The target is a thiamine-binding protein domain-containing protein from Geodermatophilaceae: MVIAEIQVAPSPPGTPDDPHAYVEAAIGVIQGSGLRCEVGALGTTLEGDADAVWATLRAAHEAMMAAGATGGISHLKVATVARTMDSLTAKFR

The starting binder is a 123-residue nanobody (VHH): QLQLVESGGGLVQPGGSLRLSCEASGFIFRYDGMGWYRQAPGKQRELVAFINHIDEEKYADSVKGRFTISRDNAKNTVYLQMNSLRPEDTAIYYCAKIQFVPVGGEQRPDAYWGKGTPVTVSS

Predicted complex (target, then binder):
């Protein structure tokens, strides 16, 4: 079990007509992965099998670049844990 | 412009097979989750098969062992091989680009659909 968080910062974040298009491309990969995920204000959290999580993180970064960003930074937090996102946050919900 | 174009539907007898195809454009196909929905007359649209960017597959219980989803990233195409067809598989089949979004604390599919291709299974 792996829990990860990714914050993407593409440069530029989008186009004049769609100012967050490249950010949204990266988020779309995570949302289309079938993994449990939650989009937050500062990043997106996801969990699953280690290989699936790592492949999804890579694909998210690559997707913002493929969508048109000329550069970008992705901030990753990755945890190998025996607990789920829900079990870690349930007390505060 | 995002487009999904289905083909391969038709009339087939019970026990027969069909292969549906869906050509995608207007997005970066290799990174997205793709799938097939179907809608029978008088019923709600249901997810039949899903494939993600690393080729992990999910199926509705009603089609497991009979249907196989696959994708060809070089052709921007997703396929549904339907074997051992039954009259209850009669429906319009829709290709879909699928995202899972939280609704009430659960992850639920949200999809962009194609126009659909009709499949009729009857004697």
């Amino acid at each position: 079990m792996v829990i990860a968080e990714i914050q993407v910062a593409p440069s530029p974040p989008g186009t004049p007509d769609d100012p967050h298009a490249y950010v949204e491309a990266a988020i779309g990969v995570i949302q289309g992965s079938g993994l449990r995920c939650e989009v937050g204000a500062l990043g997106t959290t996801l969990e699953g099998d280690a290989d699936a999580v790592w492949a999804t993180l890579r694909a998210a970064h690559e997707a913002m670049m493929a969508a048109g960003a000329t550069g970008g930074i992705s901030h990753l937090k990755v945890a190998t844990v025996a607990r789920t996102m829900d079990s870690l946050t349930a007390k505060f919900r | 412009q995002l487009q999904l174009v289905e083909s391969g539907g038709g009339l087939v007898q019970p026990g027969g097979s069909l292969r549906l195809s869906c050509e995608a454009s207007g997005f970066i196909f290799r990174y997205d989750g793709m799938g097939w929905y179907r809608q029978a007359p008088g019923k709600q649209r249901e997810l039949v098969a899903f494939i993600n960017h690393i080729d992990e597959e999910k199926y509705a219980d009603s089609v497991k062992g009979r249907f196989t989803i696959s994708r060809d990233n070089a052709k921007n195409t997703v396929y549904l091989q339907m074997n051992s067809l039954r009259p209850e598989d009669t429906a319009i089949y829709y290709c879909a680009k699928i995202q899972f979004v939280p609704v009430g604390g659960e992850q639920r599919p949200d999809a962009y659909w194609g126009k659909g291709t009709p499949v009729t299974v009857s004697s």

The site covers two helical stretches of the target, A25 to S33 and A52 to A67, and the loop and strand from G34 to E38. The nanobody meets it with its three binding loops, CDR1, CDR2 and CDR3. Numbering is sequential along each chain and follows no antibody scheme. All structures and binding changes here are computed rather than measured. Each variant is compared with the current lead, initially the starting binder.

## Variant 1: Q107I

What happens when CDR3 takes Q107I? The result is a predicted loss. Binder Q107 rests against target R36 and hydrogen-bonds to the C37 backbone. Isoleucine's side chain cannot make that bond, which may explain why the variant has no reliable pose.

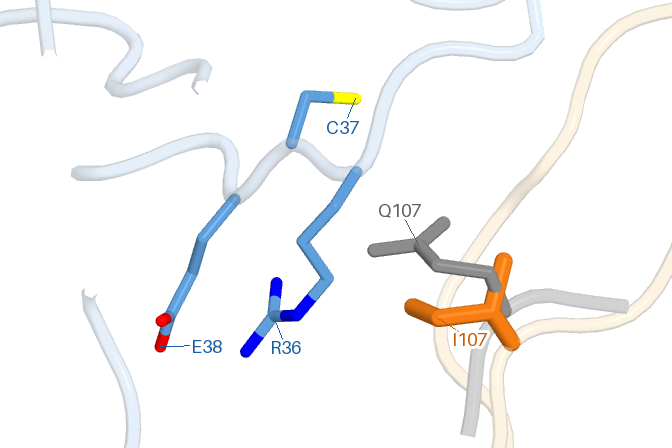
Q107I near target R36, C37 and E38, with the old side chain gray, the new one orange and target residues blue. Each close-up shows one of several predicted models, with close polar atoms joined by dashes; the text follows the consensus of the predictions, so the two can differ.

## Variant 2: F50M + F100M

How does F50M + F100M fare? It brings a predicted loss. In CDR2, F50 covers target S33 and G34, while F100 in CDR3 touches G34 and shares a backbone hydrogen bond with target Q31. Flexible methionines may replace flat rings poorly, but the pose is uncertain and neither substitution is isolated.

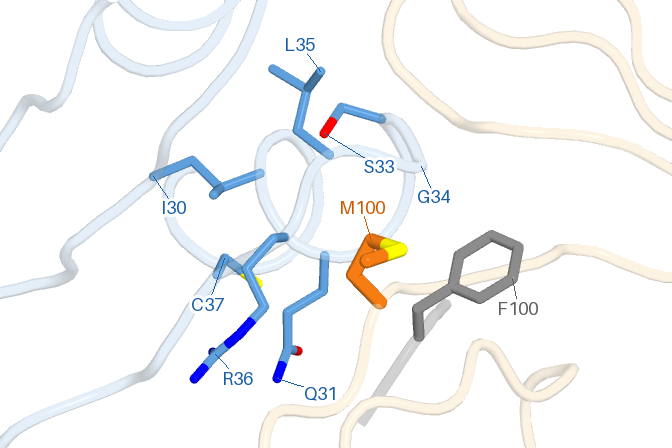
F100M, laid onto the earlier design's pose, beside target Q31, G34 and their neighbours.

## Variant 3: F50N

What does F50N do in CDR2? A loss is predicted. No dependable pose emerges, but small, polar asparagine probably cannot cover target S33 and G34 as the ring does.

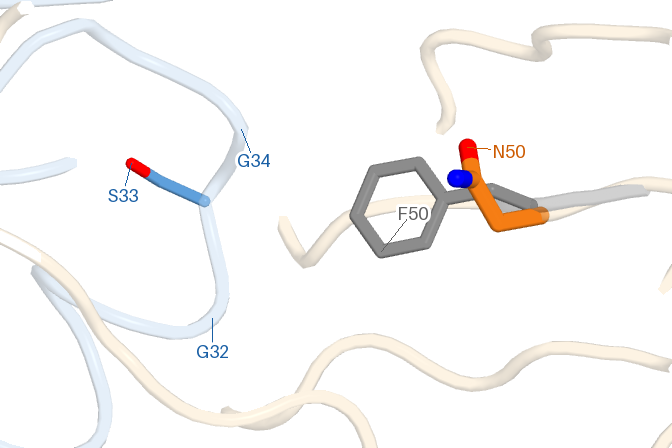
F50N, laid onto the earlier design's pose, beside target G32, S33 and G34.

## Variant 4: F100Y

What follows from adding a hydroxyl through F100Y? This gives a predicted loss. The binder's F100 ring lies against target G34, where an extra polar group may fit badly. The variant's placement is too uncertain to confirm that.

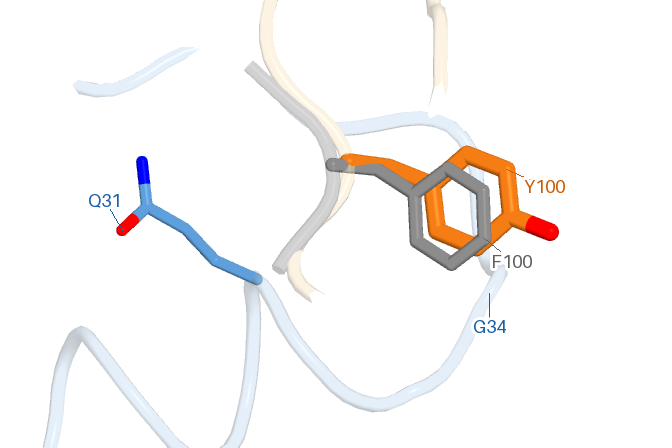
F100Y with target Q31 and G34.

## Variant 5: Y31F + G104P

How does Y31F + G104P compare? The pair shows a predicted loss. In CDR1, Y31 sits against target V29, A59, E62 and A63, whereas G104 in CDR3 has no steady contact. Proline might distort that loop, but the variant cannot be placed confidently and the two effects are not separated.

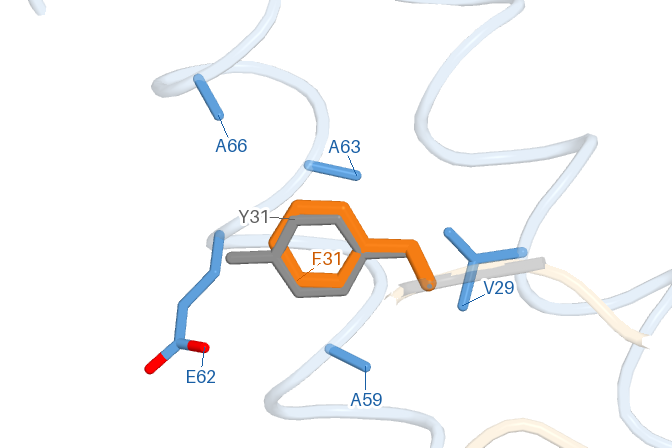
Y31F among target V29, A59, E62, A63 and A66.

## Variant 6: Q99S + F100H

What comes of Q99S + F100H in CDR3? The prediction is a loss. Both original residues contact target Q31. Serine shortens one side chain and histidine makes the other more polar, and either could account for the lack of a settled pose.

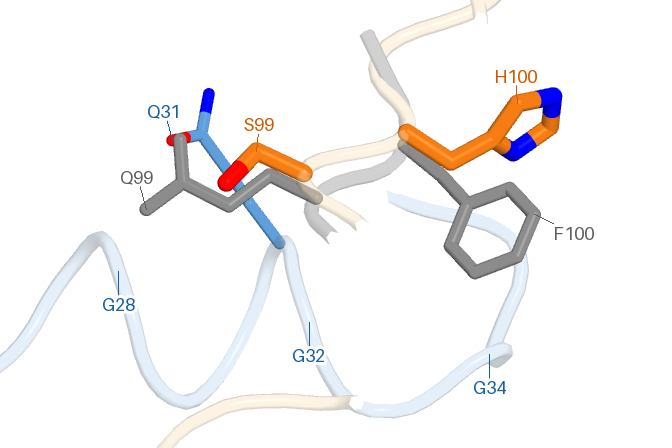
Q99S + F100H near target G28, Q31, G32 and G34.

## Variant 7: Y31F + Q99I

How does Y31F + Q99I fare? It gives a predicted gain and becomes the current lead. Binder F31 keeps the contacts with target V29, A59, E62 and A63 and adds A66, while I99 rests on target Q31 as glutamine did. Phenylalanine plausibly suits this mostly nonpolar patch, but the credit belongs to the pair.

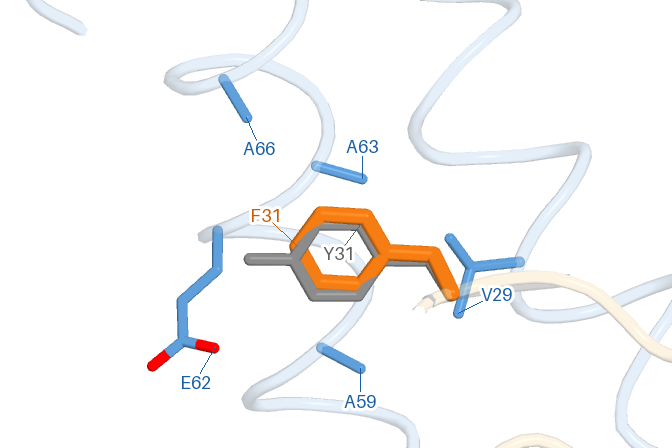
Y31F beside target V29, A59, E62, A63 and A66.

## Variant 8: N52Q

What happens when N52Q lengthens a CDR2 side chain? A large predicted loss follows. Binder N52 nestles against target S33 and hydrogen-bonds to its backbone. One extra carbon probably moves the amide out of position, though no reliable pose shows this.

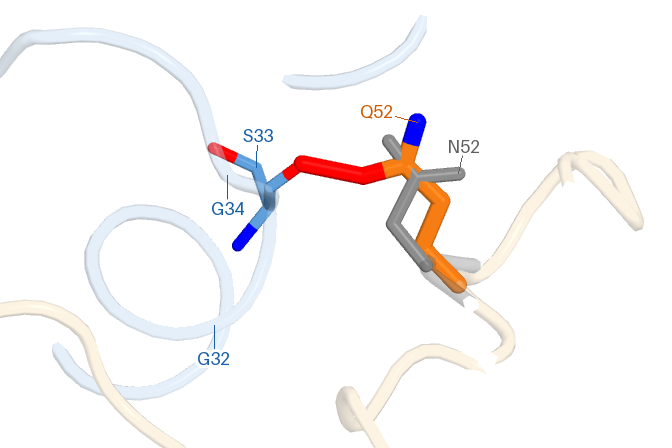
N52Q near target G32, S33 and G34.

## Variant 9: I98V

What does I98V do in CDR3? Predicted binding is essentially unchanged, so the current lead stays. Either residue only grazes target G32, suggesting that the lost carbon contributes little. A backbone hydrogen bond between binder G33 and target G32, also seen in the starting design, returns without evident benefit.

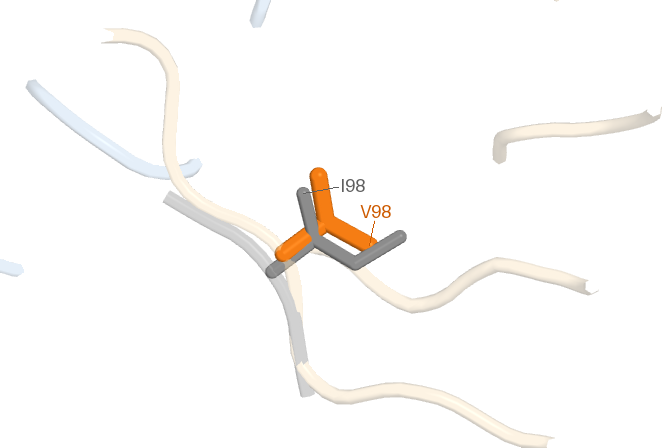
I98V, with no target residue close enough to be drawn.

## Variant 10: K58Y + I98K

How does K58Y + I98K compare? The predicted loss is large. In CDR2, K58 hydrogen-bonds to the backbone of target G34, while binder I98 only brushes target G32. The variant has no trustworthy pose, perhaps because it removes that lysine, puts charge at a nonpolar position, or both.

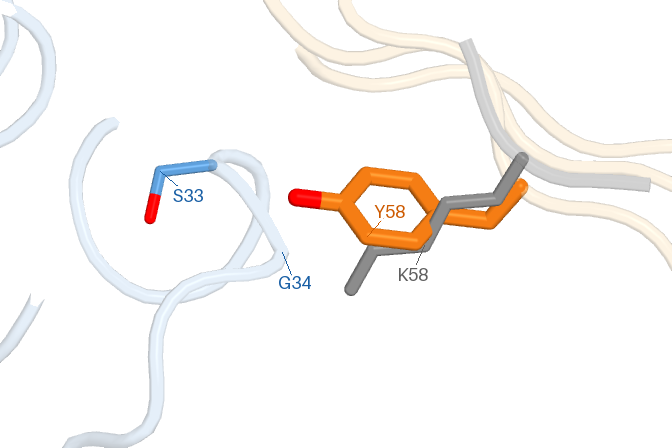
K58Y beside target S33 and G34.

## Variant 11: F100D

What comes of placing an acid in CDR3 with F100D? It causes a large predicted loss. Aspartate removes the ring lying on target G34 and brings a charge that is probably costly to bury. The complex is no longer modelled with confidence.

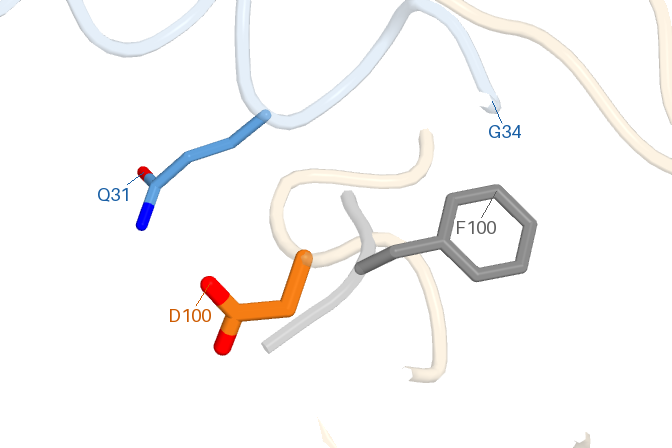
F100D with target Q31 and G34.

## Variant 12: G33A

What follows when G33A adds a methyl group in CDR1? A large loss is predicted. Binder G33 lightly touches target G32, and the two glycines may leave no room for a side chain. Without a dependable pose, crowding remains an inference.

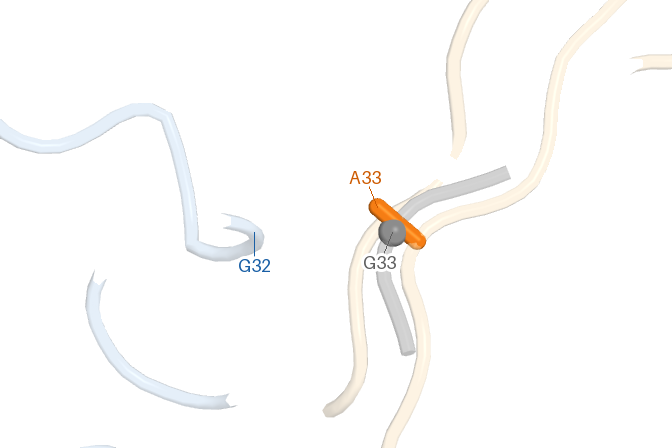
G33A opposite target G32.

## Variant 13: I28G + I99T

How does I28G + I99T fare? Predicted binding holds level, and the pair is not carried forward. In CDR1, position 28 loses its contact with target A66, but binder F27 now meets A66 and A67, possibly compensating. Binder T99 still touches target Q31.

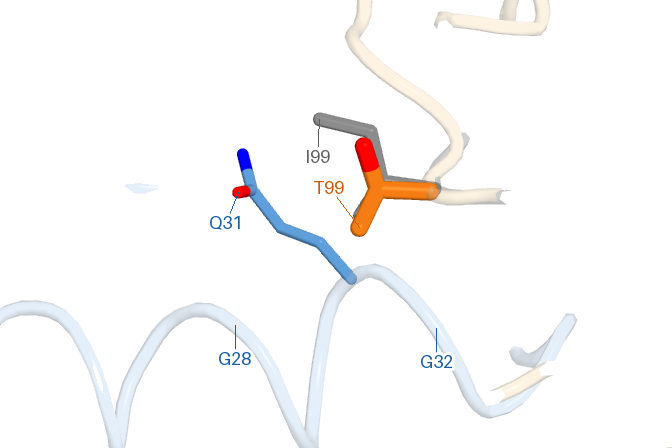
I99T near target G28, Q31 and G32.

## Variant 14: Q107W

What does the larger side chain of Q107W bring? It brings a predicted loss. Tryptophan lies against target R36 and C37 but lacks glutamine's hydrogen bond to the C37 backbone. Together with Q107I, this suggests that nonpolar contact does not replace that bond.

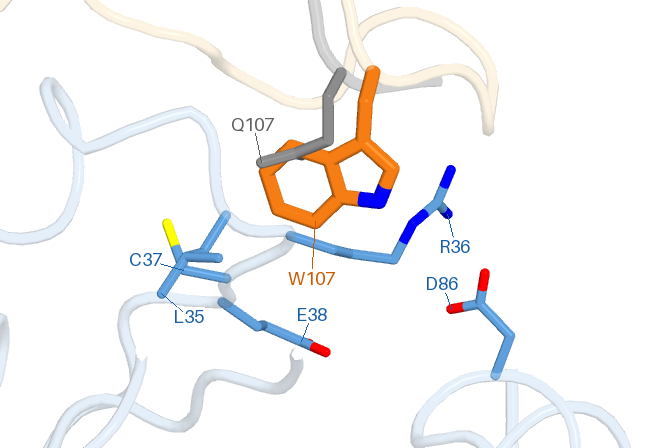
Q107W beside target L35, R36, C37, E38 and D86.

## Variant 15: I99K

What happens when I99K adds a charge to CDR3? There is no appreciable predicted change, and the current lead keeps isoleucine. Lysine also leans on target Q31, a contact that seems to accept quite different side chains.

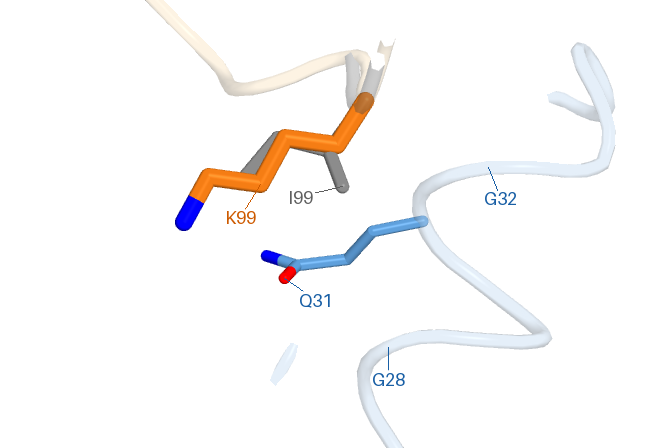
I99K near target G28, Q31 and G32.

## Variant 16: F100L

How does F100L, another nonpolar residue, compare? The outcome is a large predicted loss. Branched leucine probably cannot lie over target G34 as a flat ring can, although the variant's placement is uncertain.

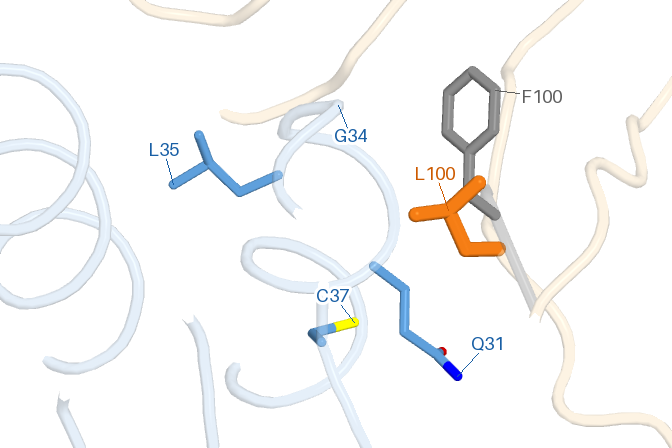
F100L with target Q31, G34, L35 and C37.

## Variant 17: P102Y

What does P102Y do in CDR3? A predicted gain makes this variant the current lead. Proline has no lasting target contact, whereas tyrosine reaches target R36 and E38 and hydrogen-bonds to D86. A ring with a polar tip appears well suited to this charged patch.

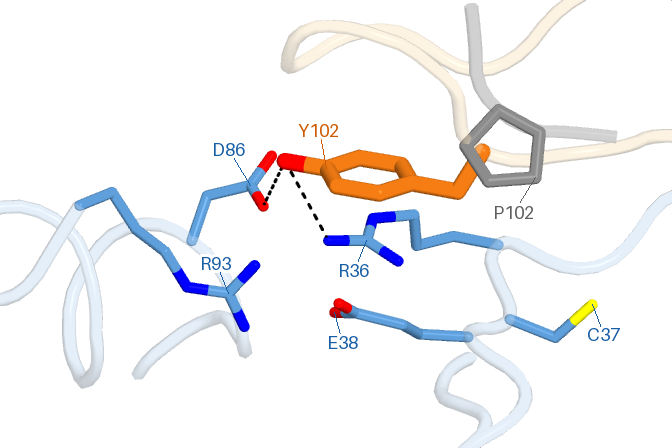
P102Y near target R36, C37, E38, D86 and R93.

## Variant 18: D32Y

What comes of D32Y in CDR1? It yields a large predicted gain and joins the current lead. Aspartate makes no steady contact, but tyrosine settles against target G28 and V29 and hydrogen-bonds to the A25 backbone. The glycine probably leaves space on the helix for a ring.

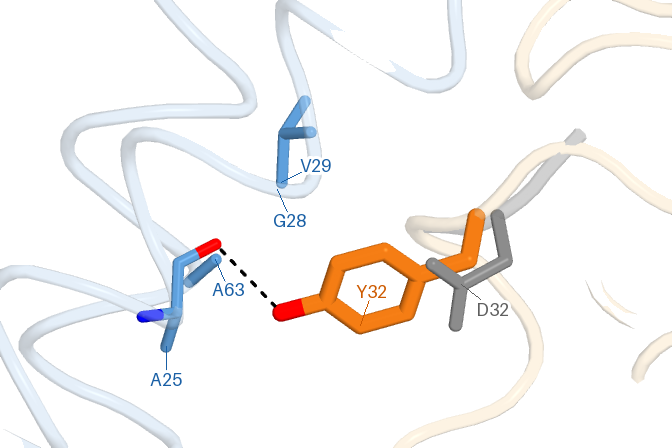
D32Y beside target A25, G28, V29 and A63.

## Variant 19: F50Y + F100Y

How does F50Y + F100Y fare? It produces a large predicted loss. Both binder phenylalanines touch target G34, where added hydroxyls may be hard to accommodate, and no reliable pose results. F100Y alone gives a predicted loss in the starting binder, but the share due to F50Y is unknown.

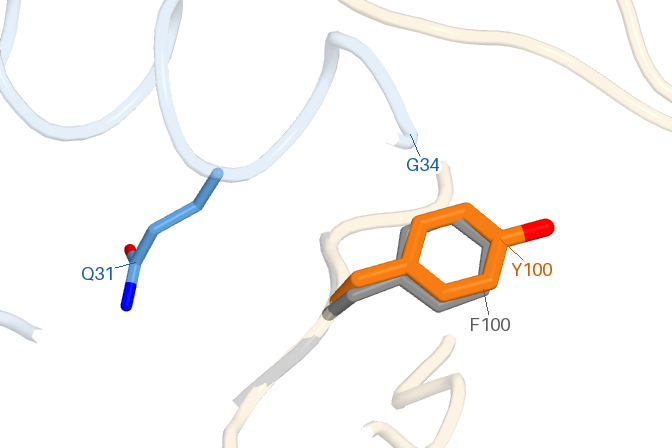
F100Y beside target Q31 and G34.

## What the predictions favor

The best design carries Y31F + D32Y + Q99I + P102Y, a large predicted gain over the start with a confidently modelled interface: QLQLVESGGGLVQPGGSLRLSCEASGFIFRFYGMGWYRQAPGKQRELVAFINHIDEEKYADSVKGRFTISRDNAKNTVYLQMNSLRPEDTAIYYCAKIIFVYVGGEQRPDAYWGKGTPVTVSS

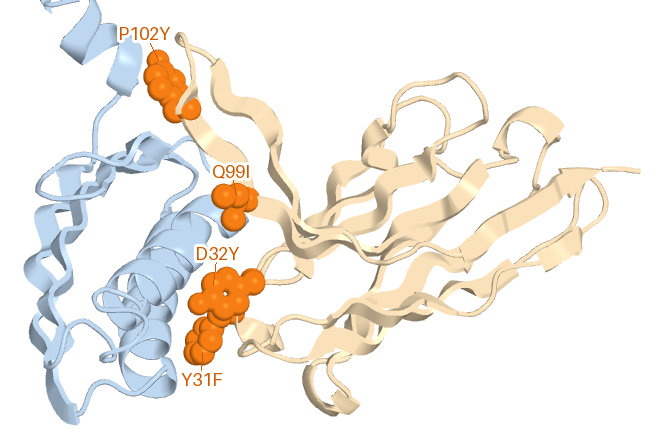
The final complex, with the target pale blue, the binder pale orange and side chains that differ from the start as orange spheres.

On the target's helices, the predictions favor aromatic CDR1 residues: F31 on the patch around target V29 and A63, and Y32 over target G28, bonded to the A25 backbone. Binder H53 bonds to target T56 and binder I54 meets target A52 and A55, though neither position is varied.

Around target S33 and G34, they favor phenylalanine at binder positions 50 and 100, the short amide of N52 and glycine at 33, with K58 supplying another hydrogen bond. Near target R36, they favor binder Y102, which in the final model both touches and bonds to that arginine, and Q107, which bonds to the target backbone at L35 and C37.

Binder position 99 appears tolerant, and 98 accepts valine. The predictions argue against replacing F50 or F100, even with tyrosines, enlarging binder G33 or N52, or trading the hydrogen bonds of Q107 for nonpolar bulk.